Fitting a helical minibinder to a MarR family regulator

A protein surface that mixes charged, polar and nonpolar groups poses a problem of compensation. A binder must cover the nonpolar patches while offering new partners to the polar groups it takes out of water. The target here, a MarR family winged helix-turn-helix transcriptional regulator from Thermodesulfobacteriota, presented such a surface, built mostly from helices.

Target sequence: MDGLNIESSLGFLLAKAHQRIYAQFRDLLAPHGITPAQFALLAFLWQEDGRTQTALSEKTEIDRTTLSGLLDRLQKLGLVHRRPDPADRRAWRVCLTAKGRALEKVLTPVALGVRRQVVAALAPGEYEELCRLLAKIRGSNHD

Starting sequence of the 66-residue binder: SDEEEDDRGDLGEAAYAMKQYKFRGDEDQAIKELEELLKEASPKVKPVLRRMLREVRAAKRRAKRR

In silico complex, binder last:
Amino acid sequence: MDGLNIESSLGFLLAKAHQRIYAQFRDLLAPHGITPAQFALLAFLWQEDGRTQTALSEKTEIDRTTLSGLLDRLQKLGLVHRRPDPADRRAWRVCLTAKGRALEKVLTPVALGVRRQVVAALAPGEYEELCRLLAKIRGSNHD
Amino acid sequence: SDEEEDDRGDLGEAAYAMKQYKFRGDEDQAIKELEELLKEASPKVKPVLRRMLREVRAAKRRAKRR
């Protein structure tokens, strides 16, 4: 009854919410020729340009080999370039090109559009409360 | 263009798609993403994508029987 499968219910709800948000995001990105993986990498670089590949791998939880391939694709698209980190010659820094930087203005409305659709399904203040609660769950027991 | 670089890019996208699928369990979306990659994939990458598709399609059939 109501107490049965509480963790399954939360896990199910999280998976289904993610499914819907991801699908909206993919659909809105497709006209721009950008995949969700590419967007995720660009978004971290827009926050802080010149991140190392290791930092990007940790932030995205994508293994280094897969990430290197995704970055090769971004470089071929003319959106990033890589250079050795002056502080650690074994590390690579990933830097936005002018084209990659300019995409922030083009694609930020996409992300805000997805956010607005989620907010529209919620009462005032619920979006921020949902994010706060999810951050607590993420940080309190999985480190 | 560098065919090896394209292959790594395709494999990176496929790995990302599979990670998202394993988290949320959406077979249809994963199949769609992998099929898009398969259209332009090199002969070296195609067998990898077909193996991933086989995995997801088998999972979809099991879910349907429930």

All structures and outcomes described here were computed, and none was checked by experiment.

The binder's first helix ran across the site, from the target's Asp72, Arg73 and Lys76, past Thr35 and Gln38, to His18 and Gln19. After a short loop, its second helix met the target's Tyr22 and Arg26. Each trial made substitutions in the binder, starting from the best design so far.

In the first trial, K32E, placed in the starting design, shifted predicted binding favorably. Lys32, on the binder's second helix, had only grazed the target's Arg26 and Asp27. Glutamate lay against Arg26 and formed a salt bridge with it, so the gain probably came from turning a like charge into an opposite one. The binder's Arg24 also gained contact with target His18 and a backbone hydrogen bond to target Gln19. K32E was carried forward.

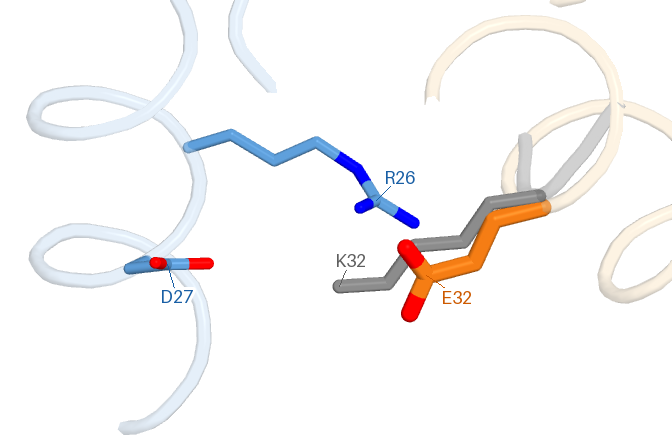
K32E is shown beside target Arg26 and Asp27, with the old side chain gray, the new one orange and the target's residues blue. The close-ups each come from a single predicted structure, whose polar contacts are dashed; the description keeps to bonds found in a majority of the models.

The R24K + E32F variant was predicted to bind far more weakly than the best design so far. Arg24, at the end of the binder's first helix, had rested against the target's His18, Gln19 and Tyr22. Lysine kept its charge but lacked its flat guanidinium group, while phenylalanine at position 32 could not form a salt bridge with target Arg26. No reliable bound structure emerged, and this trial could not divide the blame.

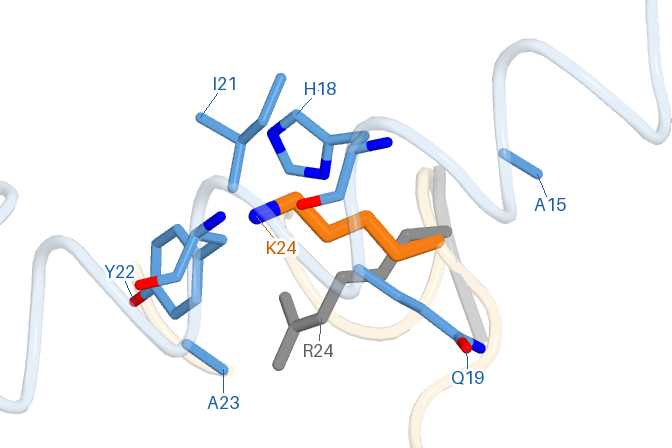
R24K is shown near target His18, Gln19 and Tyr22, with the double variant laid onto the earlier design's pose.

With R24K alone, modelled affinity probably sank far below that of the best design so far. The lysine was thus enough to leave the binder's placement uncertain, even with its Glu32 intact. Positive charge evidently did not suffice at position 24, and the separate cost of E32F remained unknown.

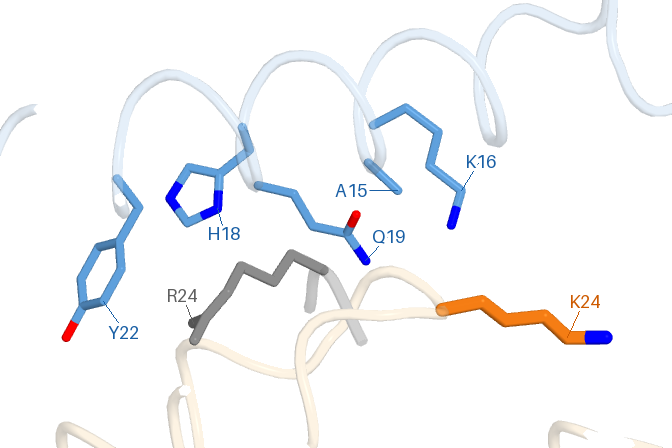
R24K is overlaid on the earlier design's pose near target Lys16, His18, Gln19 and Tyr22.

According to the model, D26N probably impaired recognition of the target severely. Asp26 sat in the loop between the binder's helices, touching target Gln19. Asparagine has nearly the same shape but no charge, so the carboxylate may have helped to organize the turn. The variant's structure was too uncertain to confirm this.

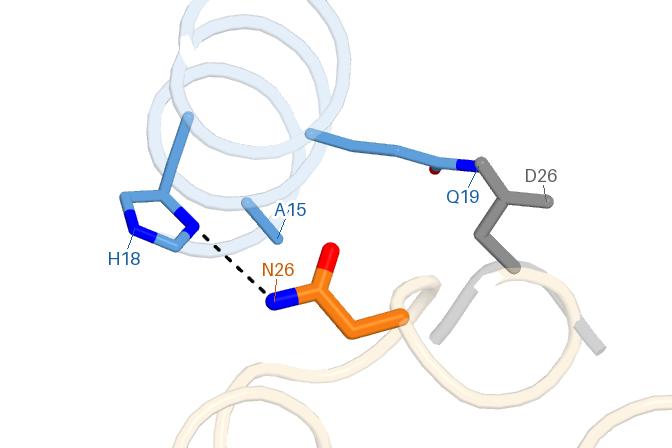
D26N is shown with target Ala15, His18 and Gln19.

Judged against the best design so far, the R8E variant's predicted hold on the target was far looser. Arg8, early in the binder's first helix, had formed a salt bridge with target Asp72. Reversing the charge presumably set two carboxylates against each other, and the binder found no well-defined position.

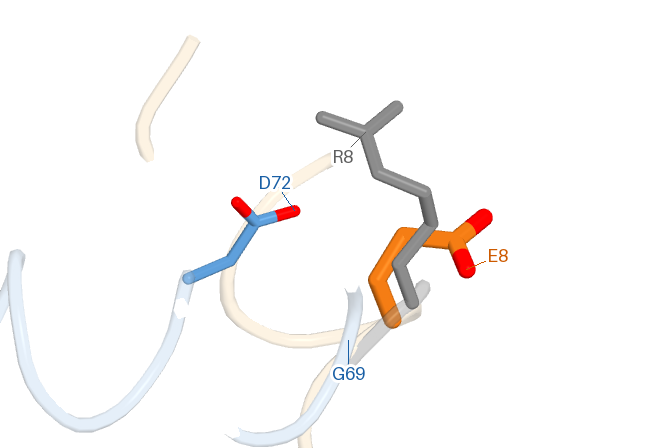
R8E is shown with target Gly69 and Asp72.

E13Q + Q20I, placed in the best design so far, shifted computed binding very unfavorably. Midway along the binder's first helix, Glu13 had hydrogen-bonded to the target's Thr35 and Gln38 and touched its Leu70. Binder Gln20 had hydrogen-bonded to target His18 and lain against target Tyr22. One substitution removed a charge and the other a hydrogen-bonding amide, and either could have left the complex as poorly defined as it was.

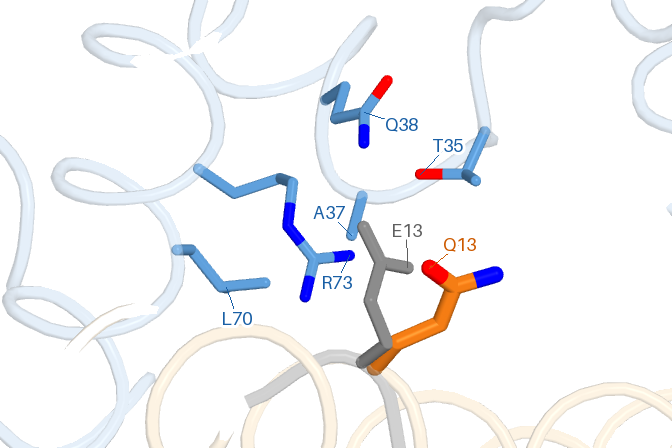
E13Q is overlaid on the earlier design's pose among target Thr35, Gln38, Leu70 and Arg73.

Compared with the best design so far, R8E + L11I was expected to bind far more weakly. The binder's Leu11 had only brushed target Thr66, so isoleucine had little contact there to alter. The charge reversal facing target Asp72 had already been damaging alone and could account for the lack of a settled complex. L11I did not rescue it.

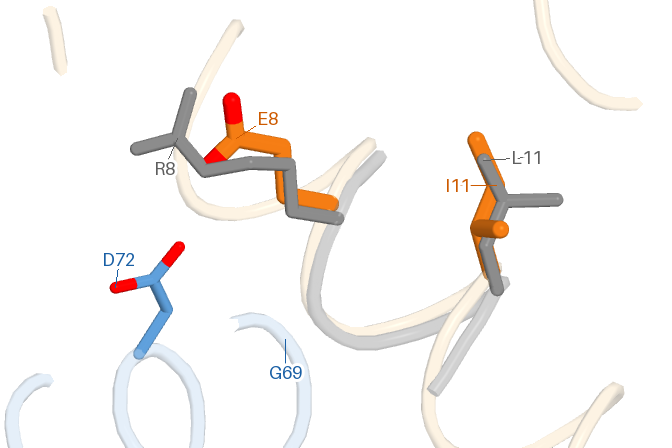
R8E + L11I is shown with target Gly69 and Asp72.

The E33L variant's predicted affinity probably fell far below that of the best design so far. Glu33, on the binder's second helix, had lain against the target's Tyr22 and Arg26, hydrogen-bonding to the first and forming a salt bridge with the second. Leucine could offer bulk but neither polar interaction, a likely reason that the variant could not be placed reliably.

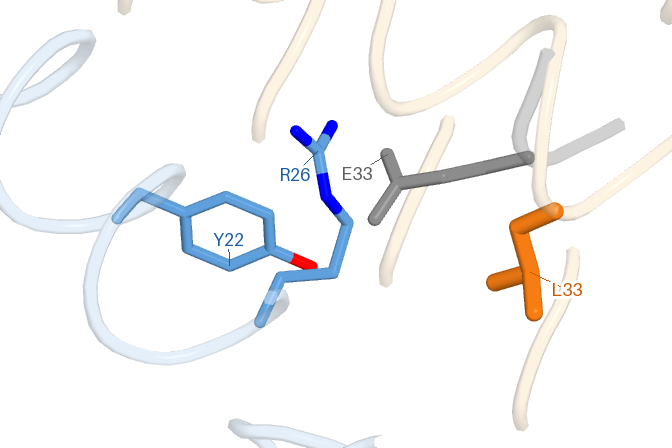
E33L is shown with target Tyr22 and Arg26.

In the model, Y16L + Q29E probably did great harm to recognition of the target. The binder's Tyr16 had covered a nonpolar patch formed by target Pro36, Ala37 and Ile62, while its Gln29 had touched target Tyr22 and Ala23. Leucine may have covered the patch less well, or a new negative charge may have sat badly near the binder's own Glu32 and Glu33. With both changed and no dependable structure, the cause stayed open.

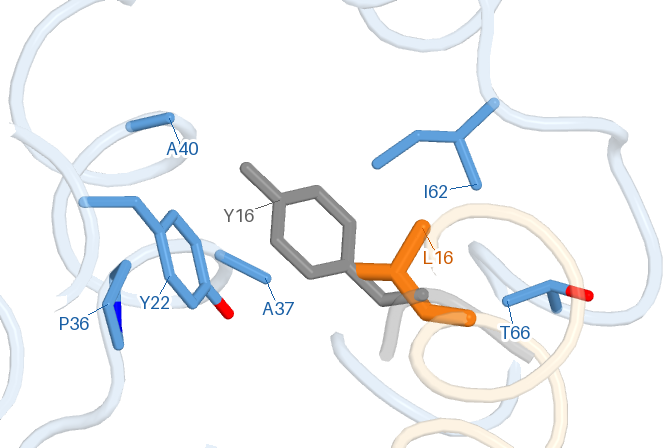
Y16L is shown with target Pro36, Ala37, Ile62 and their neighbors.

The D6T + R24E variant's computed hold on the target was looser than that of the best design so far. The binder's Asp6 had made a salt bridge with target Lys76 and a backbone hydrogen bond to target Arg73. Threonine gave up the charge, while glutamate at position 24 reversed the charge beside target Gln19. The binding arrangement became uncertain, and neither change could be singled out.

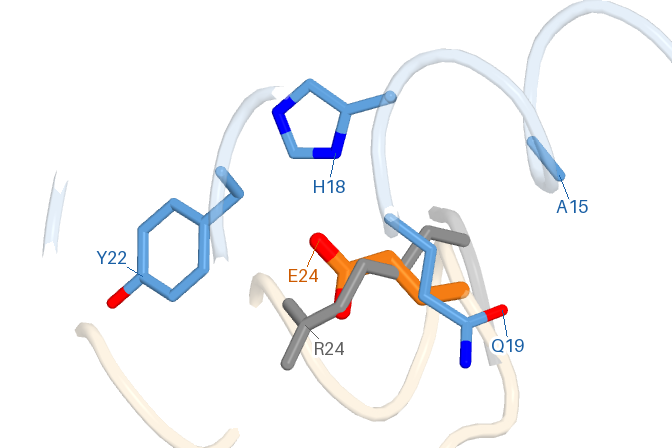
R24E is shown with target Ala15, His18, Gln19 and Tyr22.

Introducing E13I into the best design so far moved predicted binding sharply in the unfavorable direction. Isoleucine might have suited the target's nonpolar Leu70, but its side chain could not accept hydrogen bonds from target Thr35 and Gln38. No convincing complex was obtained, which suggested that nonpolar contact could not replace these polar interactions.

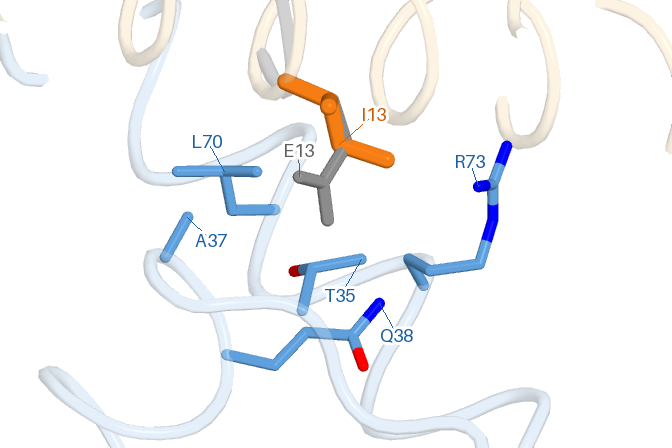
E13I is overlaid on the earlier design's pose near target Thr35, Gln38 and Leu70.

The D6E variant was predicted to bind more weakly than the best design so far. The longer side chain kept the salt bridge to target Lys76, lay against that residue, and reached target Arg73 with a salt bridge in place of the backbone hydrogen bond. At the other end of the site, target Gln19 gained a hydrogen bond with binder Asp26 and lost the backbone hydrogen bond with binder Arg24. These mixed changes did not clearly explain the decline.

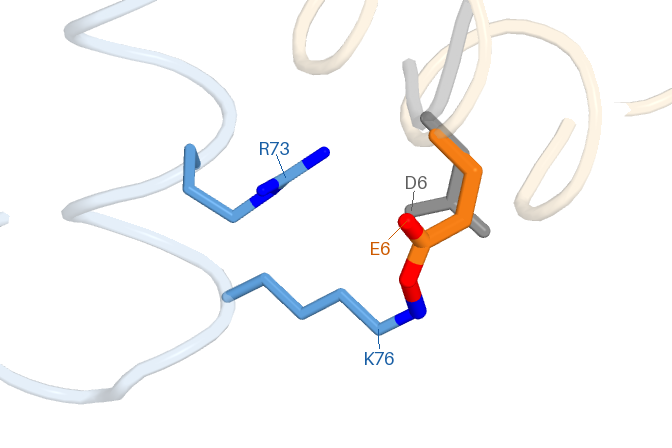
D6E is shown with target Arg73 and Lys76.

The modelled affinity of G9T probably dropped far below that of the best design so far. Gly9, in the binder's first helix, had made only glancing contact with the target's Gly69, Leu70 and Arg73. Glycine lets helices approach closely, and a branched threonine may have wedged them apart, although there was no trustworthy structure to show it.

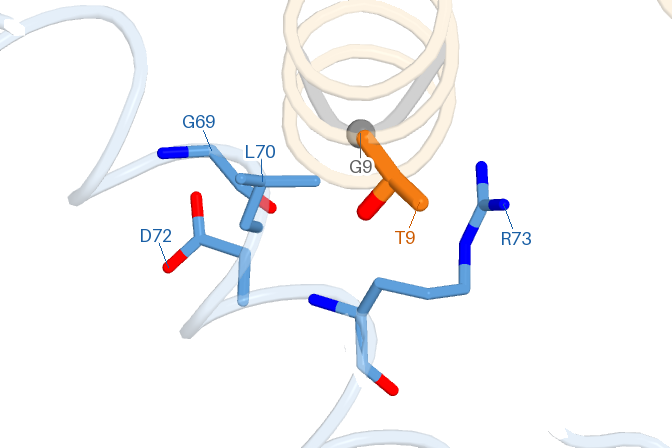
G9T is overlaid on the earlier design's pose beside target Gly69, Leu70, Asp72 and Arg73.

By the model's account, E13D + A15S probably weakened recognition of the target greatly. Aspartate kept the charge at position 13 but shortened its reach toward target Thr35 and Gln38. Serine added a hydroxyl where the binder's Ala15 had lightly touched target Thr66. Both new residues also favor helices less than those they replaced, so either could have contributed to the ill-defined complex.

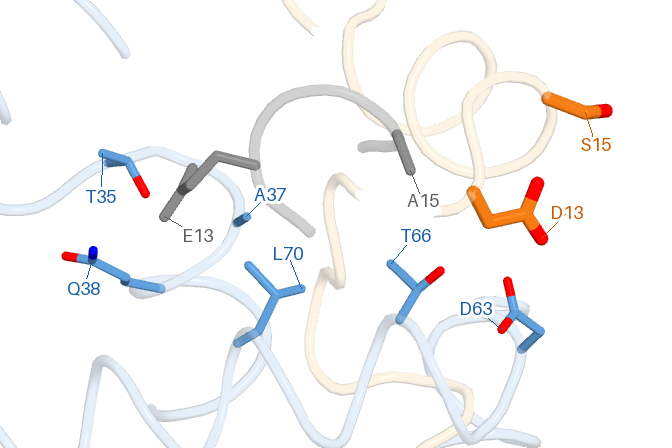
E13D + A15S is overlaid on the earlier design's pose near target Thr35, Gln38, Asp63 and Thr66.

Set against the best design so far, E13H + E33L had a far looser predicted hold on the target. The variant lost both the carboxylate facing target Thr35 and Gln38 and the one facing target Tyr22 and Arg26, and it took up no clear position. Because E33L had been very costly alone, the trial said little about histidine.

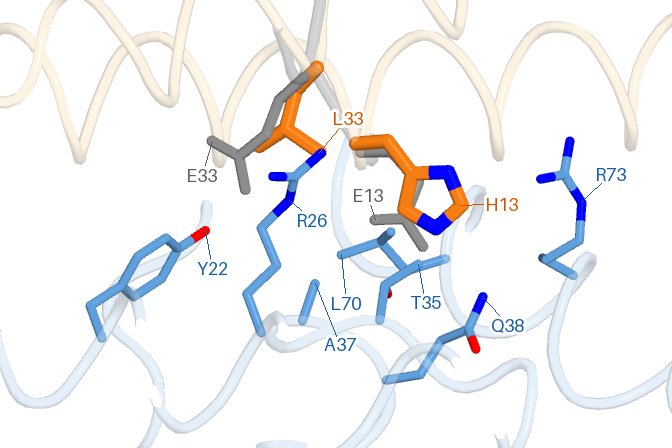
E13H + E33L is overlaid on the earlier design's pose with target Tyr22, Arg26, Thr35 and Gln38.

E13A, placed in the best design so far, produced a large unfavorable shift in computed binding. Alanine is small and readily forms helices, so crowding or a weakened helix was an unlikely reason for the uncertain complex. The simpler inference was that the binder needed glutamate's hydrogen bonds to target Thr35 and Gln38.

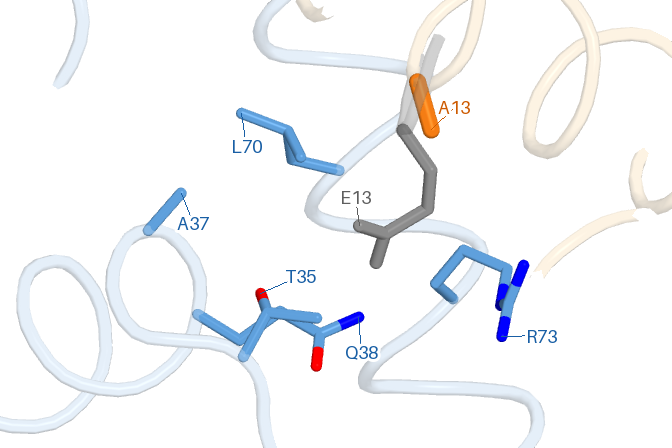
E13A is shown with target Thr35, Ala37, Gln38 and Leu70.

The R24S variant was predicted to bind far more tightly than the best design so far, which still carried only K32E. Arginine had spread over the target's His18, Gln19 and Tyr22, whereas serine touched only Gln19 and lost the backbone hydrogen bond to it. The gains came nearby, where binder Phe23 now rested on target Leu14 and Ala15, and binder Asp26 hydrogen-bonded to target Gln19. A small side chain may have let the end of the helix settle closer, which the longer lysine and glutamate would not have allowed. R24S was carried forward.

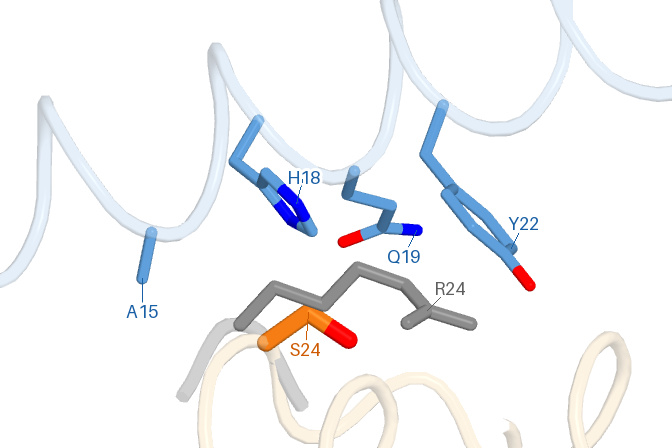
R24S is shown with target Ala15, His18, Gln19 and Tyr22.

With E5M + D6W, predicted affinity probably rose above that of the best design so far. The binder's Glu5 had scarcely reached target Asp72 and Gln75, but methionine lay against both and against target Lys76. Tryptophan at position 6 kept the backbone hydrogen bond to target Arg73 and packed against that residue and Lys76. The salt bridge to target Lys76 passed to the binder's Asp2, and binder Ser24 gained a backbone hydrogen bond to target Lys16. Arginine and lysine have long hydrocarbon stems, and covering these while removing an acid near target Asp72 plausibly explained the gain. Neither substitution was tried alone, and both were carried forward.

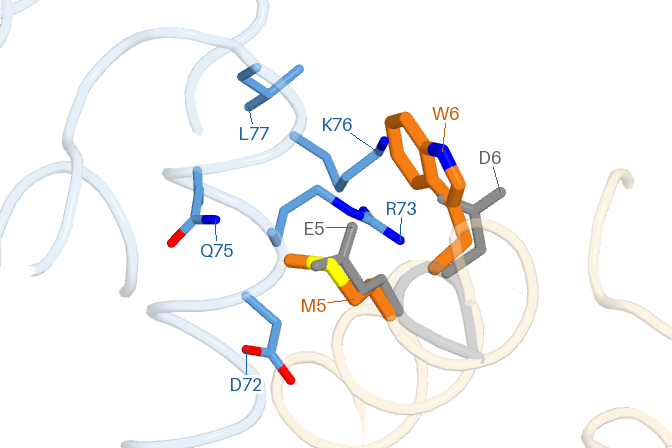
E5M + D6W is shown with target Asp72, Arg73, Gln75, Lys76 and Leu77.

According to the model, D10T probably left recognition of the target about as it was. The binder's Asp10 had formed a salt bridge with target Arg73. Threonine hydrogen-bonded to that arginine instead, and the binder's Glu40 supplied a new salt bridge to it, which may have made up the difference. The substitution was not kept.

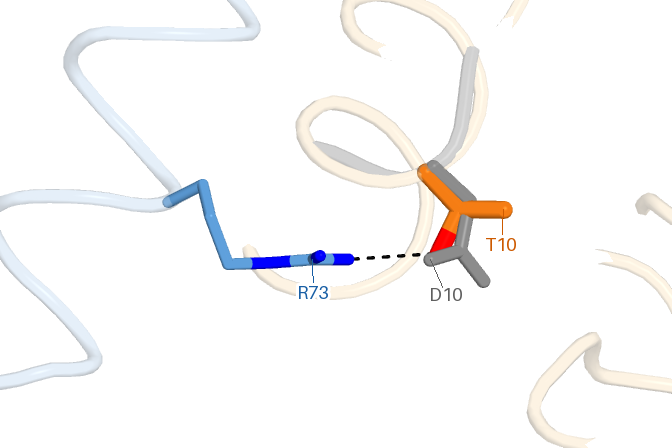
D10T is shown with target Arg73.

The best design overall carried E5M + D6W + R24S + K32E. It was predicted to bind far better than the starting design, and its interface was modelled with confidence.

Final binder sequence: SDEEMWDRGDLGEAAYAMKQYKFSGDEDQAIEELEELLKEASPKVKPVLRRMLREVRAAKRRAKRR

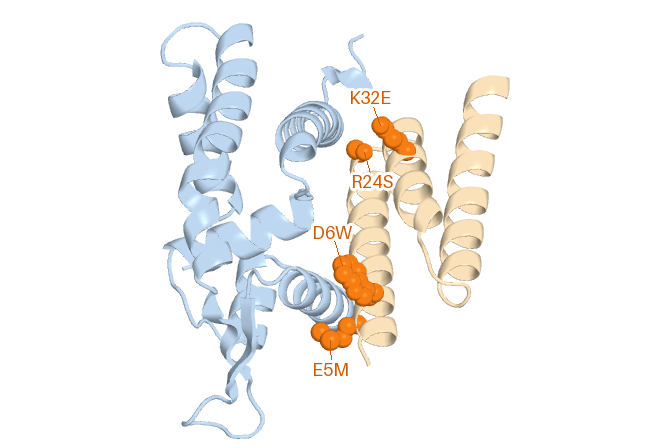
The whole final complex is shown with the target pale blue, the binder pale orange and the side chains that differ from the start as orange spheres.

For this target, the predictions favored a binder with precisely placed charged groups. Glu13 faced target Thr35 and Gln38, and every variant that replaced it fared far worse. Binder Arg8 paired with target Asp72, binder Glu32 and Glu33 with target Arg26, and binder Asp26 with target Gln19. Position 10 was more tolerant, accepting a neutral hydrogen-bonding side chain when another acid reached target Arg73.

Around these polar contacts, the predictions favored bulk in some places and room in others. Methionine and tryptophan together at binder positions 5 and 6 covered the target's helix from Asp72 to Lys76, while the binder's aromatic Tyr16 and Phe23 covered nonpolar patches, though their individual worth was not isolated. Small residues were preferred at binder positions 9 and 24, glycine and serine respectively. The changes to avoid were an acid facing target Asp72, loss of the carboxylate at position 13, 26 or 33, a branched side chain at position 9, and lysine at position 24.